# Editing a nanobody against a MarR family regulator

The target was a MarR family DNA-binding transcriptional regulator from Actinomycetes.

Target sequence: MLDDRPFHAMRLVLREHGIRWQRALPDLTKPQYAVLAALAEATELEQNLLVEAAASTKATLADLLARLEAQGVVERRTEPRDRRRRFVSLTDKGREIYAAARPRADAVSETFLRELEPDDRRELTRLLSLMVDSRGR

Starting nanobody, numbered sequentially along the chain: QVQLQESGGGLVQPGGSLRLSCAASGTISDNNGMGWYRQAPGKERELVASILSFGVKIYAESVEGRFTISRDNVKNTLYLQMNSLKPEDTAMYYCRDAKSNSWGQGTQVTVSS

Predicted structure:
Amino acid sequence: MLDDRPFHAMRLVLREHGIRWQRALPDLTKPQYAVLAALAEATELEQNLLVEAAASTKATLADLLARLEAQGVVERRTEPRDRRRRFVSLTDKGREIYAAARPRADAVSETFLRELEPDDRRELTRLLSLMVDSRGR
Amino acid sequence: QVQLQESGGGLVQPGGSLRLSCAASGTISDNNGMGWYRQAPGKERELVASILSFGVKIYAESVEGRFTISRDNVKNTLYLQMNSLKPEDTAMYYCRDAKSNSWGQGTQVTVSS
Repeated sequence: MLDDRPFHAMRLVLREHGIRWQRALPDLTKPQYAVLAALAEATELEQNLLVEAAASTKATLADLLARLEAQGVVERRTEPRDRRRRFVSLTDKGREIYAAARPRADAVSETFLRELEPDDRRELTRLLSLMVDSRGR
Repeated sequence: QVQLQESGGGLVQPGGSLRLSCAASGTISDNNGMGWYRQAPGKERELVASILSFGVKIYAESVEGRFTISRDNVKNTLYLQMNSLKPEDTAMYYCRDAKSNSWGQGTQVTVSS
């Protein structure tokens, strides 16, 4: 008998998280925010590395980046020796949008996390990371 | 203010392993994005690996499968396990805290044939 209770619970948590996210950050989707956060932290990233950060597909990421670029939020450059390698970075506008969004994004997360004891928060993160890291095995 | 101290570099033969450590002190939180960068002589500094603030690990293509980034939030220490080292990995390796944009002084890794 398969035990799907953890995955159903995760779906319910993520659904509620999405509702609160939309309320707090109506102009920035979760994948867009994740892309901005990754770029703010790493300065510049090859585009294919953002698929993991956005938890998305290559096609969906490409559309997302095109939209952000059109809005002046990100900029892209192509590797001169290999035009298939594209690098993405934040513009000044993108950095300002991220800085304004981060406290609101953190507040959404805290709504769920403050119900957990600190040791339980750490254990939850450890367990989820273990599941994520096992994908390459 | 965050202060970063790298250690663990050295001279190693091709195919060998090293483990870099970055001890962080000062005001730091569990959700700081932290990463490893490297700079070879005459080249620009490049990302090697990063743990983003939301937990995702990112690796440069040239090191994926060979290097593993991890952190110990109790000790405020970031690690880089470097396996199957190649001469191309020779560089000064730097630790960075993304929130404060602080850099360590670097630790030299030399892979000699």

All structures and binding outcomes here were computed, not measured.

## Trial 1: methionine 34 to leucine

With methionine 34 to leucine, the model predicted impaired binding, so the starting design remained the incumbent. The binder's Met34, in CDR1, had no consistent contact with the target, yet the variant could not be docked confidently. Contacts did not explain this, though the methionine may have supported the nanobody's own fold.

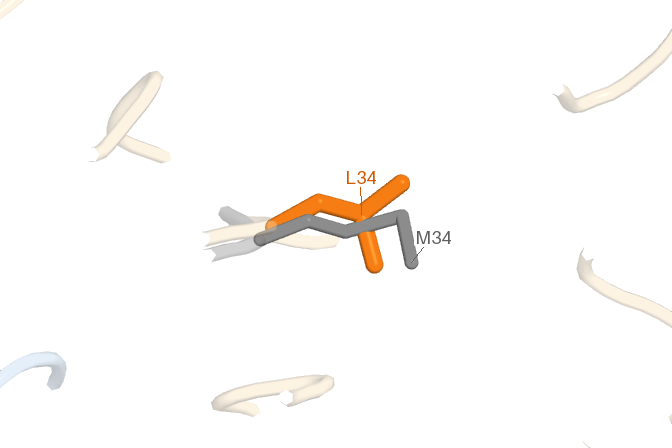
Methionine 34 to leucine, with the old side chain gray and the new one orange; target residues, blue in these close-ups, are too distant to appear. In every panel, a dashed line is a polar contact in that particular model; the text counts only contacts that most of the models share.

## Trial 2: valine 56 to isoleucine

The complex bearing valine 56 to isoleucine was predicted to be looser than the incumbent's, and the edit was dropped. Val56, in CDR2, had rested against the target's Glu52, while isoleucine left no reliable pose. It adds just one carbon, and the contacts did not show why that mattered.

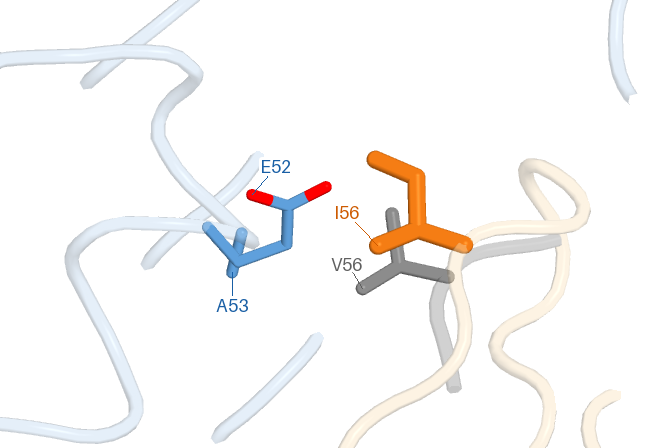
Valine 56 to isoleucine beside the target's Glu52 and Ala53.

## Trial 3: valine 56 to proline, alanine 98 to phenylalanine

The variant with valine 56 to proline and alanine 98 to phenylalanine was predicted to bind more strongly, and it became the incumbent. Pro56 kept valine's contact with the target's Glu52 and added Ala53. In CDR3, Phe98 covered the target's Glu41 and Ala42, where alanine had reached only Glu41. Proline may have stiffened its loop while the aromatic ring buried more helix surface, but their contributions could not be separated.

Elsewhere, the binder's Glu46 gained a salt bridge to the target's Arg85, and its Glu61 no longer sat near the target's like-charged Glu46. The binder's Phe54 traded the target's Ala53 for Ala38, its Arg96 hydrogen-bonded to the backbone of Ala42, and its Ile58 lost Leu45.

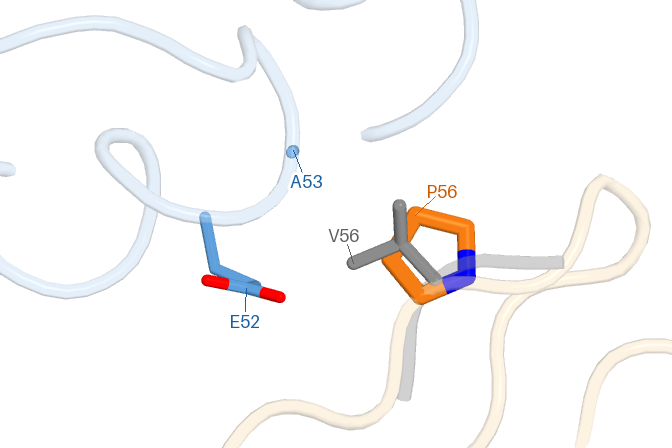
Valine 56 to proline with the target's Glu52 and Ala53.

## Trial 4: phenylalanine 54 to glycine

For phenylalanine 54 to glycine, the prediction was severely impaired binding. This CDR2 ring had lain across the target's Ala34, Ala37 and Ala38, and without it no convincing pose emerged. Alanines leave a shallow, nonpolar patch on a helix, which a large flat side chain can cover. Glycine probably gave up that burial and loosened the loop too.

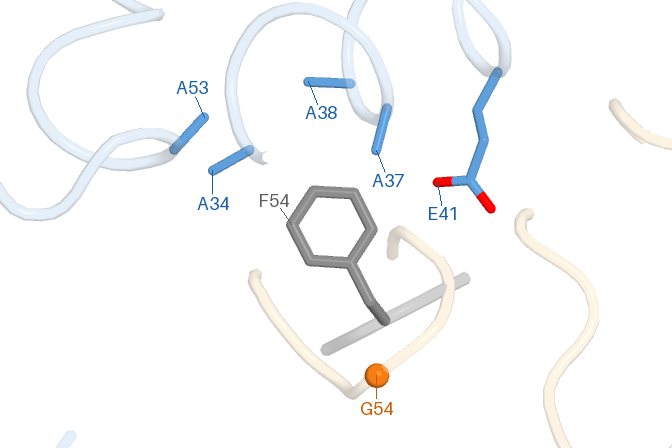
Phenylalanine 54 to glycine near the target's Ala34, Ala37, Ala38, Glu41 and Ala53.

## Trial 5: tyrosine 59 to valine, phenylalanine 98 to tyrosine

Combining tyrosine 59 to valine with phenylalanine 98 to tyrosine was predicted to tighten the complex, and both edits were carried forward. The binder's position 59, in CDR2, only grazed the target's Leu49 before and after. Tyr98 covered the target's Glu41 and Ala42 as phenylalanine had.

The differences lay nearby: the binder's Gly33 gained a backbone hydrogen bond to the target's Glu41, and its Leu52 packed against the same glutamate, although the salt bridge to Arg85 was lost. A closer fit around Glu41 may have been responsible, but neither edit could be credited alone.

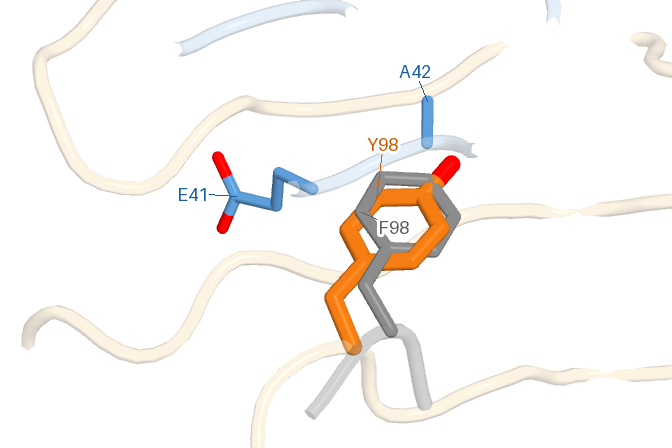
Phenylalanine 98 to tyrosine beside the target's Glu41 and Ala42.

## Trial 6: lysine 57 to valine

The lysine 57 to valine variant was expected to bind far more weakly than the incumbent. Lys57, in CDR2, only brushed the target's Glu52 and Asp133 in the incumbent's model, though it had formed a salt bridge with Asp133 in the starting design. Valine kept just the faint Glu52 contact. A long, positive side chain between two acidic residues probably contributed more than its light contacts suggested.

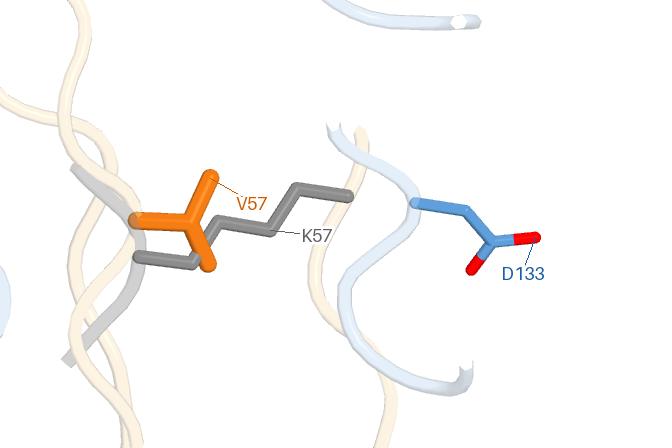
Lysine 57 to valine with the target's Asp133.

## Trial 7: leucine 52 to arginine, arginine 96 to isoleucine

The model predicted greatly impaired binding for leucine 52 to arginine with arginine 96 to isoleucine, and it found no trustworthy pose. The binder's Leu52, in CDR2, had nestled against the target's Ala38 and Glu41. Its Arg96, in CDR3, had hydrogen-bonded to the target's Thr43 and the backbone of Ala42. Isoleucine cannot make those side-chain bonds, and arginine may have been too long for leucine's space despite the nearby glutamate. Either could have caused the loss.

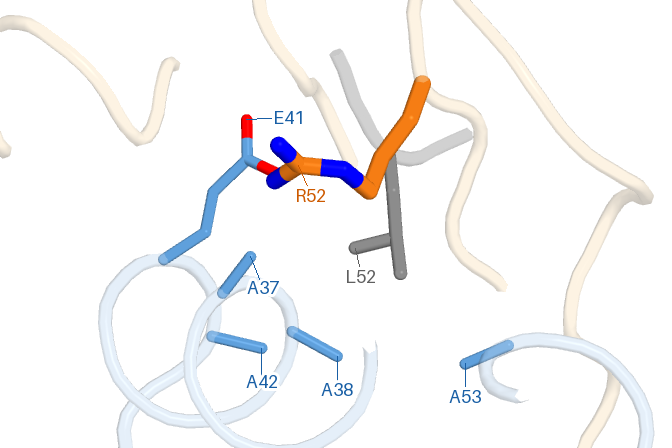
Leucine 52 to arginine, laid onto the earlier design's pose, with the target's Ala37, Ala38, Glu41, Ala42 and Ala53.

## Trial 8: tyrosine 98 to leucine

With tyrosine 98 to leucine, the modelled complex was looser than the incumbent's. Leu98 still met the target's Glu41 but no longer reached Ala42, and the hydrogen bond from the binder's Gly33 to Glu41 disappeared. Being hydrophobic was apparently not enough here, and a broad ring seemed better at spanning both residues.

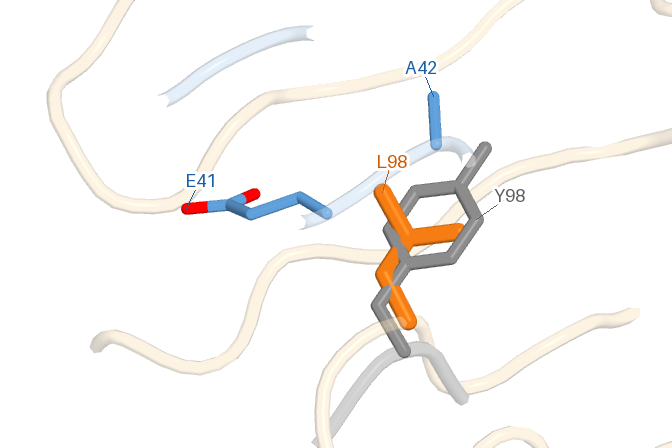
Tyrosine 98 to leucine next to the target's Glu41 and Ala42.

## Trial 9: isoleucine 58 to leucine

The isoleucine 58 to leucine variant was expected to bind more strongly, and it took over as the incumbent. In CDR2, Ile58 had packed only against the target's Leu49, whereas Leu58 reached Leu45, Leu49, Glu52 and Ala53. The two side chains are isomers, so the gain probably came from shape. Leucine branches one carbon farther from the backbone, which could place its methyl groups deeper in this largely nonpolar patch.

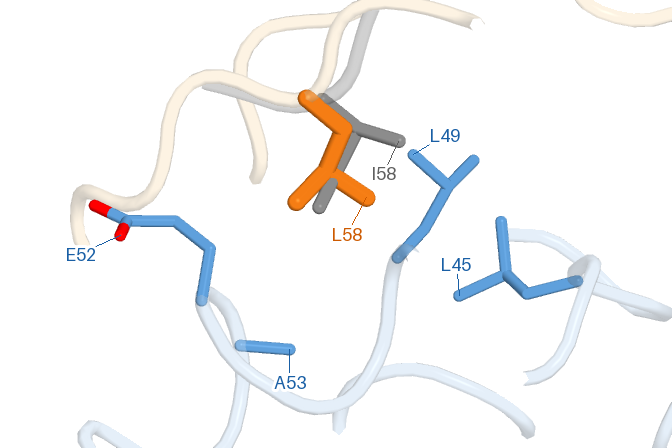
Isoleucine 58 to leucine among the target's Leu45, Leu49, Glu52 and Ala53.

## Trial 10: leucine 52 to isoleucine, phenylalanine 54 to isoleucine

Leucine 52 to isoleucine with phenylalanine 54 to isoleucine was predicted to impair binding severely. The binder's Leu52 had contacted the target's Ala38 and Glu41, and its Phe54 had covered Ala37 and Ala38. The variant had no dependable pose. Both positions stayed hydrophobic, which suggested that this helix face was selective about shape, although the blame could not be divided.

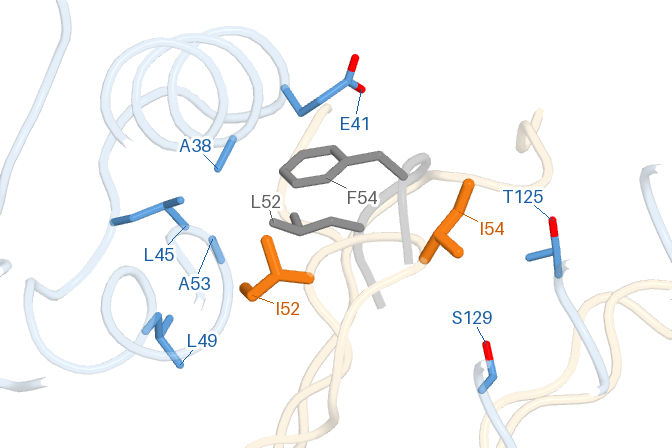
Phenylalanine 54 and leucine 52 to isoleucine, with the target's Ala38, Glu41, Leu45, Leu49, Ala53, Thr125 and Ser129.

## Trial 11: tyrosine 98 to glycine

Tyrosine 98 to glycine loosened the modelled complex relative to the incumbent. Gly98 hardly reached the target's Glu41 and lost Ala42, while the binder's Arg96 moved its backbone-directed hydrogen bond from Ala42 to Glu41. As with leucine, removing the ring left Ala42 uncovered, which supported the case for an aromatic residue here.

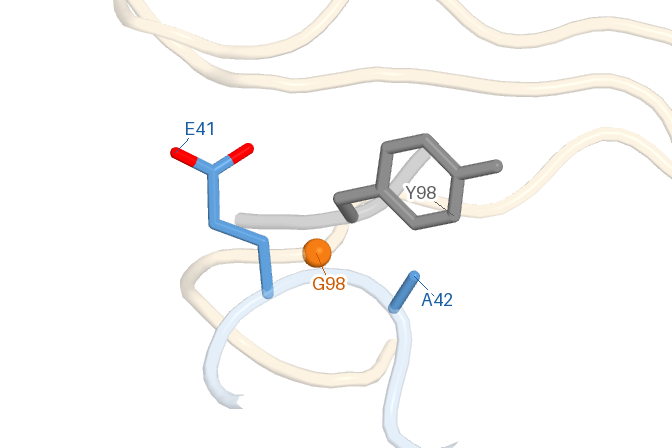
Tyrosine 98 to glycine beside the target's Glu41 and Ala42.

## Trial 12: leucine 52 to tyrosine

The leucine 52 to tyrosine variant was expected to bind far more weakly than the incumbent. Leucine's packing against the target's Ala38 and Glu41 gave way to an uncertain pose. This edit stood alone, so it showed directly that the binder's position 52 was sensitive. A snug space shaped for leucine would be consistent with all the results for tyrosine, arginine and isoleucine.

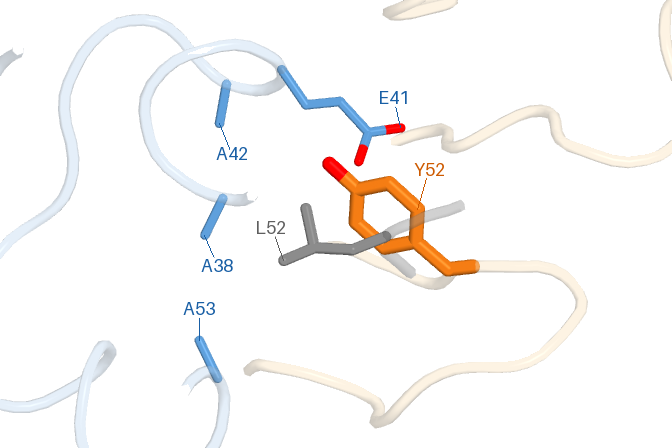
Leucine 52 to tyrosine, laid onto the earlier design's pose, with the target's Ala38, Glu41, Ala42 and Ala53.

## Trial 13: serine 53 to alanine, leucine 58 to isoleucine

For serine 53 to alanine with leucine 58 to isoleucine, the model predicted greatly impaired binding and gave no credible pose. The binder's Ser53, in CDR2, had hydrogen-bonded to the target's Glu41 through both backbone and side chain, and alanine lacks the hydroxyl. The other edit undid the change that had brought four target residues against Leu58. Since earlier designs had docked with Ile58, the missing hydroxyl was a likely suspect, but it was not tested alone.

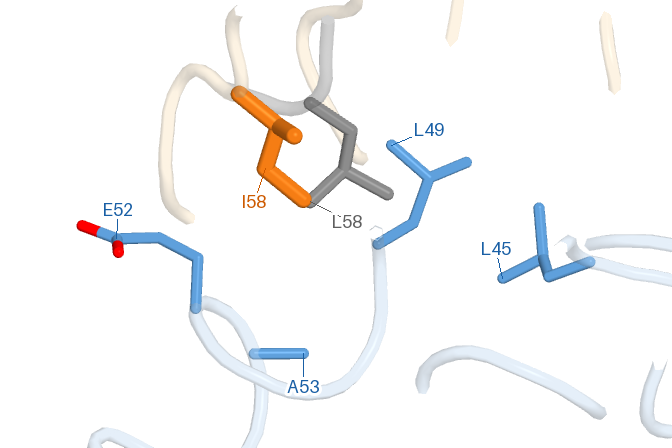
Leucine 58 to isoleucine with the target's Leu45, Leu49, Glu52 and Ala53.

## Trial 14: lysine 57 to histidine, arginine 96 to valine

The complex with lysine 57 to histidine and arginine 96 to valine was computed to be much looser than the incumbent's. The binder lost Lys57's salt bridge to the target's Asp133 and Arg96's hydrogen bonds to Ala42 and Thr43, and neither replacement made a lasting contact. Its Leu58 also came off the target's Leu49. Histidine is shorter than lysine and mostly neutral, and valine is nonpolar, so two polar anchors probably went at once.

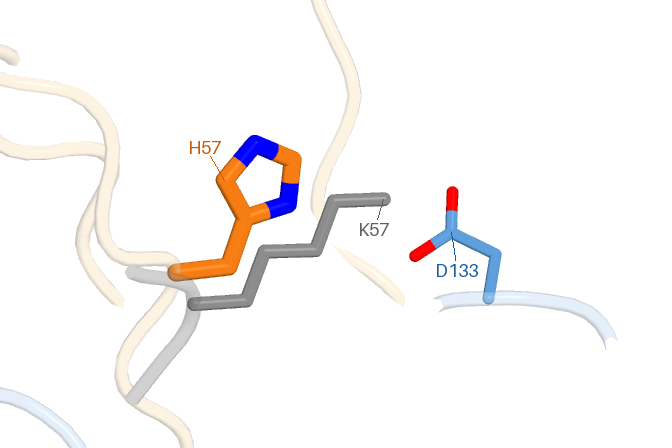
Lysine 57 to histidine near the target's Asp133.

## Trial 15: leucine 58 to asparagine, arginine 96 to tyrosine

The variant with leucine 58 to asparagine and arginine 96 to tyrosine was predicted to bind far more weakly. Polar Asn58 kept only the target's Leu49 from leucine's patch, and Tyr96 made no stable contact in place of arginine's hydrogen bonds.

The pose also shifted. The binder's Tyr98 left the target's Glu41 to pack on Leu45 and form a backbone-to-backbone hydrogen bond with Thr43. Its Asn31 moved against Glu41, and its Pro56 lost Ala53. The new contacts evidently did not make up for the old ones.

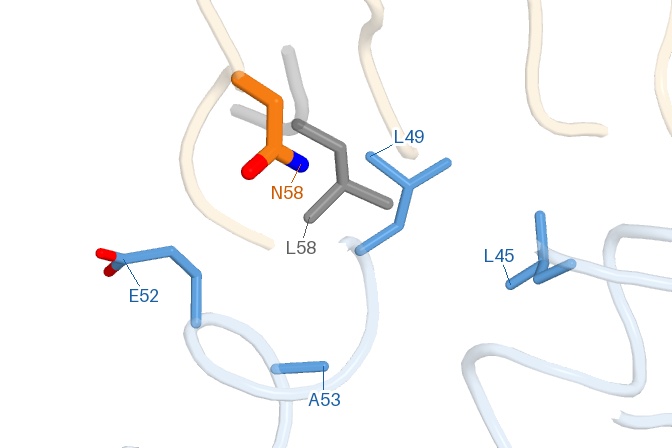
Leucine 58 to asparagine among the target's Leu45, Leu49, Glu52 and Ala53.

## Trial 16: phenylalanine 54 to methionine, proline 56 to isoleucine

The prediction for phenylalanine 54 to methionine with proline 56 to isoleucine was impaired binding. Met54 held the target's Ala37 but lost Ala38. Ile56 touched the target's Glu52 as well as proline's partner Ala53, while the binder's Leu58 lost Ala53. A flexible methionine may have covered the alanines less well than a ring, and isoleucine had already fared poorly at position 56 in trial 2, so both edits could have contributed.

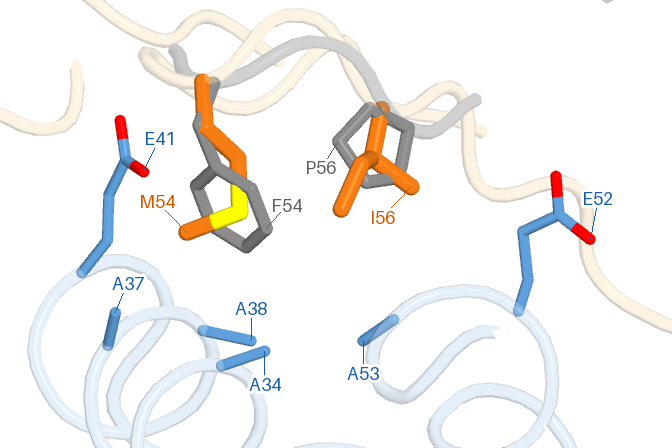
Phenylalanine 54 to methionine and proline 56 to isoleucine, with the target's Ala34, Ala37, Ala38, Glu41, Glu52 and Ala53.

## Trial 17: serine 53 to glutamate, leucine 58 to glutamine

Serine 53 to glutamate with leucine 58 to glutamine was expected to make the complex much looser, and no reliable pose remained. Glutamate put a negative charge where the binder's serine had donated hydrogen bonds to the target's Glu41. Glutamine brought a polar amide to the patch around the target's Leu45 and Leu49. Both were plausible mismatches, but their effects were not separated.

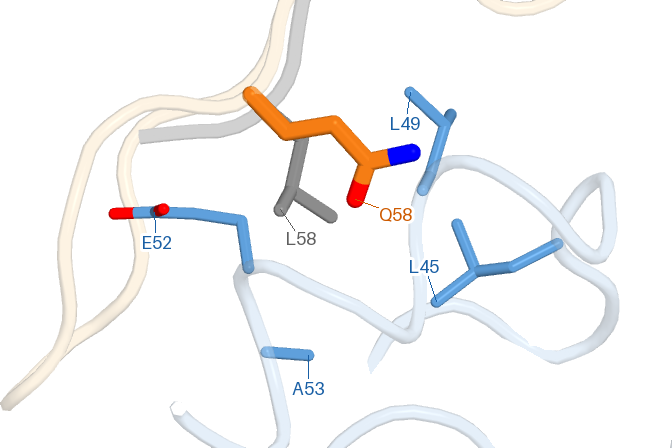
Leucine 58 to glutamine, laid onto the earlier design's pose, with the target's Leu45, Leu49, Glu52 and Ala53.

## The final design and what the target wants

The best design came from trial 9 and carried valine 56 to proline, isoleucine 58 to leucine, tyrosine 59 to valine and alanine 98 to tyrosine. It had a confidently modelled interface and was predicted to bind far better than the start.

Final sequence: QVQLQESGGGLVQPGGSLRLSCAASGTISDNNGMGWYRQAPGKERELVASILSFGPKLVAESVEGRFTISRDNVKNTLYLQMNSLKPEDTAMYYCRDYKSNSWGQGTQVTVSS

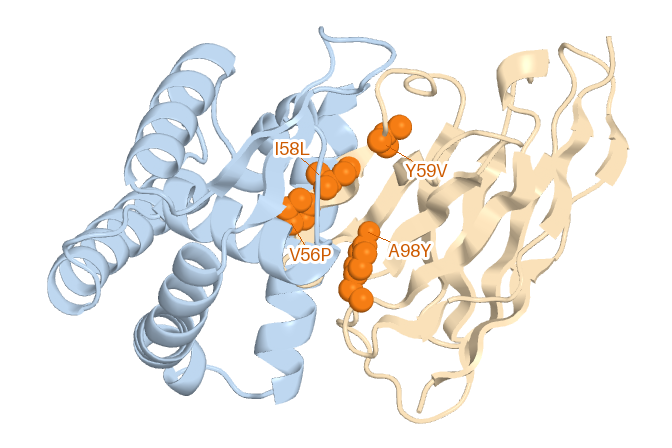
The final complex, with the target pale blue, the binder pale orange and the side chains that differ from the start as orange spheres.

The predictions favored a CDR2 closely fitted to the target's alanine-rich helical surface. On the binder, that meant leucine at 52 against Ala38 and Glu41, phenylalanine at 54 over Ala37 and Ala38, and leucine at 58 in the patch of Leu45, Leu49, Glu52 and Ala53. In CDR3, they favored an aromatic ring at 98 across the target's Glu41 and Ala42. Pro56 and Val59 arrived in paired edits, so their individual value was less certain.

Around that packing, the predictions favored a small hydrogen-bond donor at binder position 53 for the target's Glu41, a long positive side chain at 57 for Asp133, and arginine at 96 for Thr43 and the Ala42 backbone. The evidence for 53 and 96 came only from paired edits. In the final model, the framework added a salt bridge from Glu46 to the target's Arg85 and a hydrogen bond from Glu61 to the target's Asn48, though neither residue was edited.

The predictions argued against extra bulk at binder position 52, removing the rings at 54 or 98, putting polar groups at 58 and stripping the charges from 57 or 96. They also discouraged treating similar hydrophobic residues as interchangeable, since even modest swaps at 34, 56 and 58 changed the predicted binding.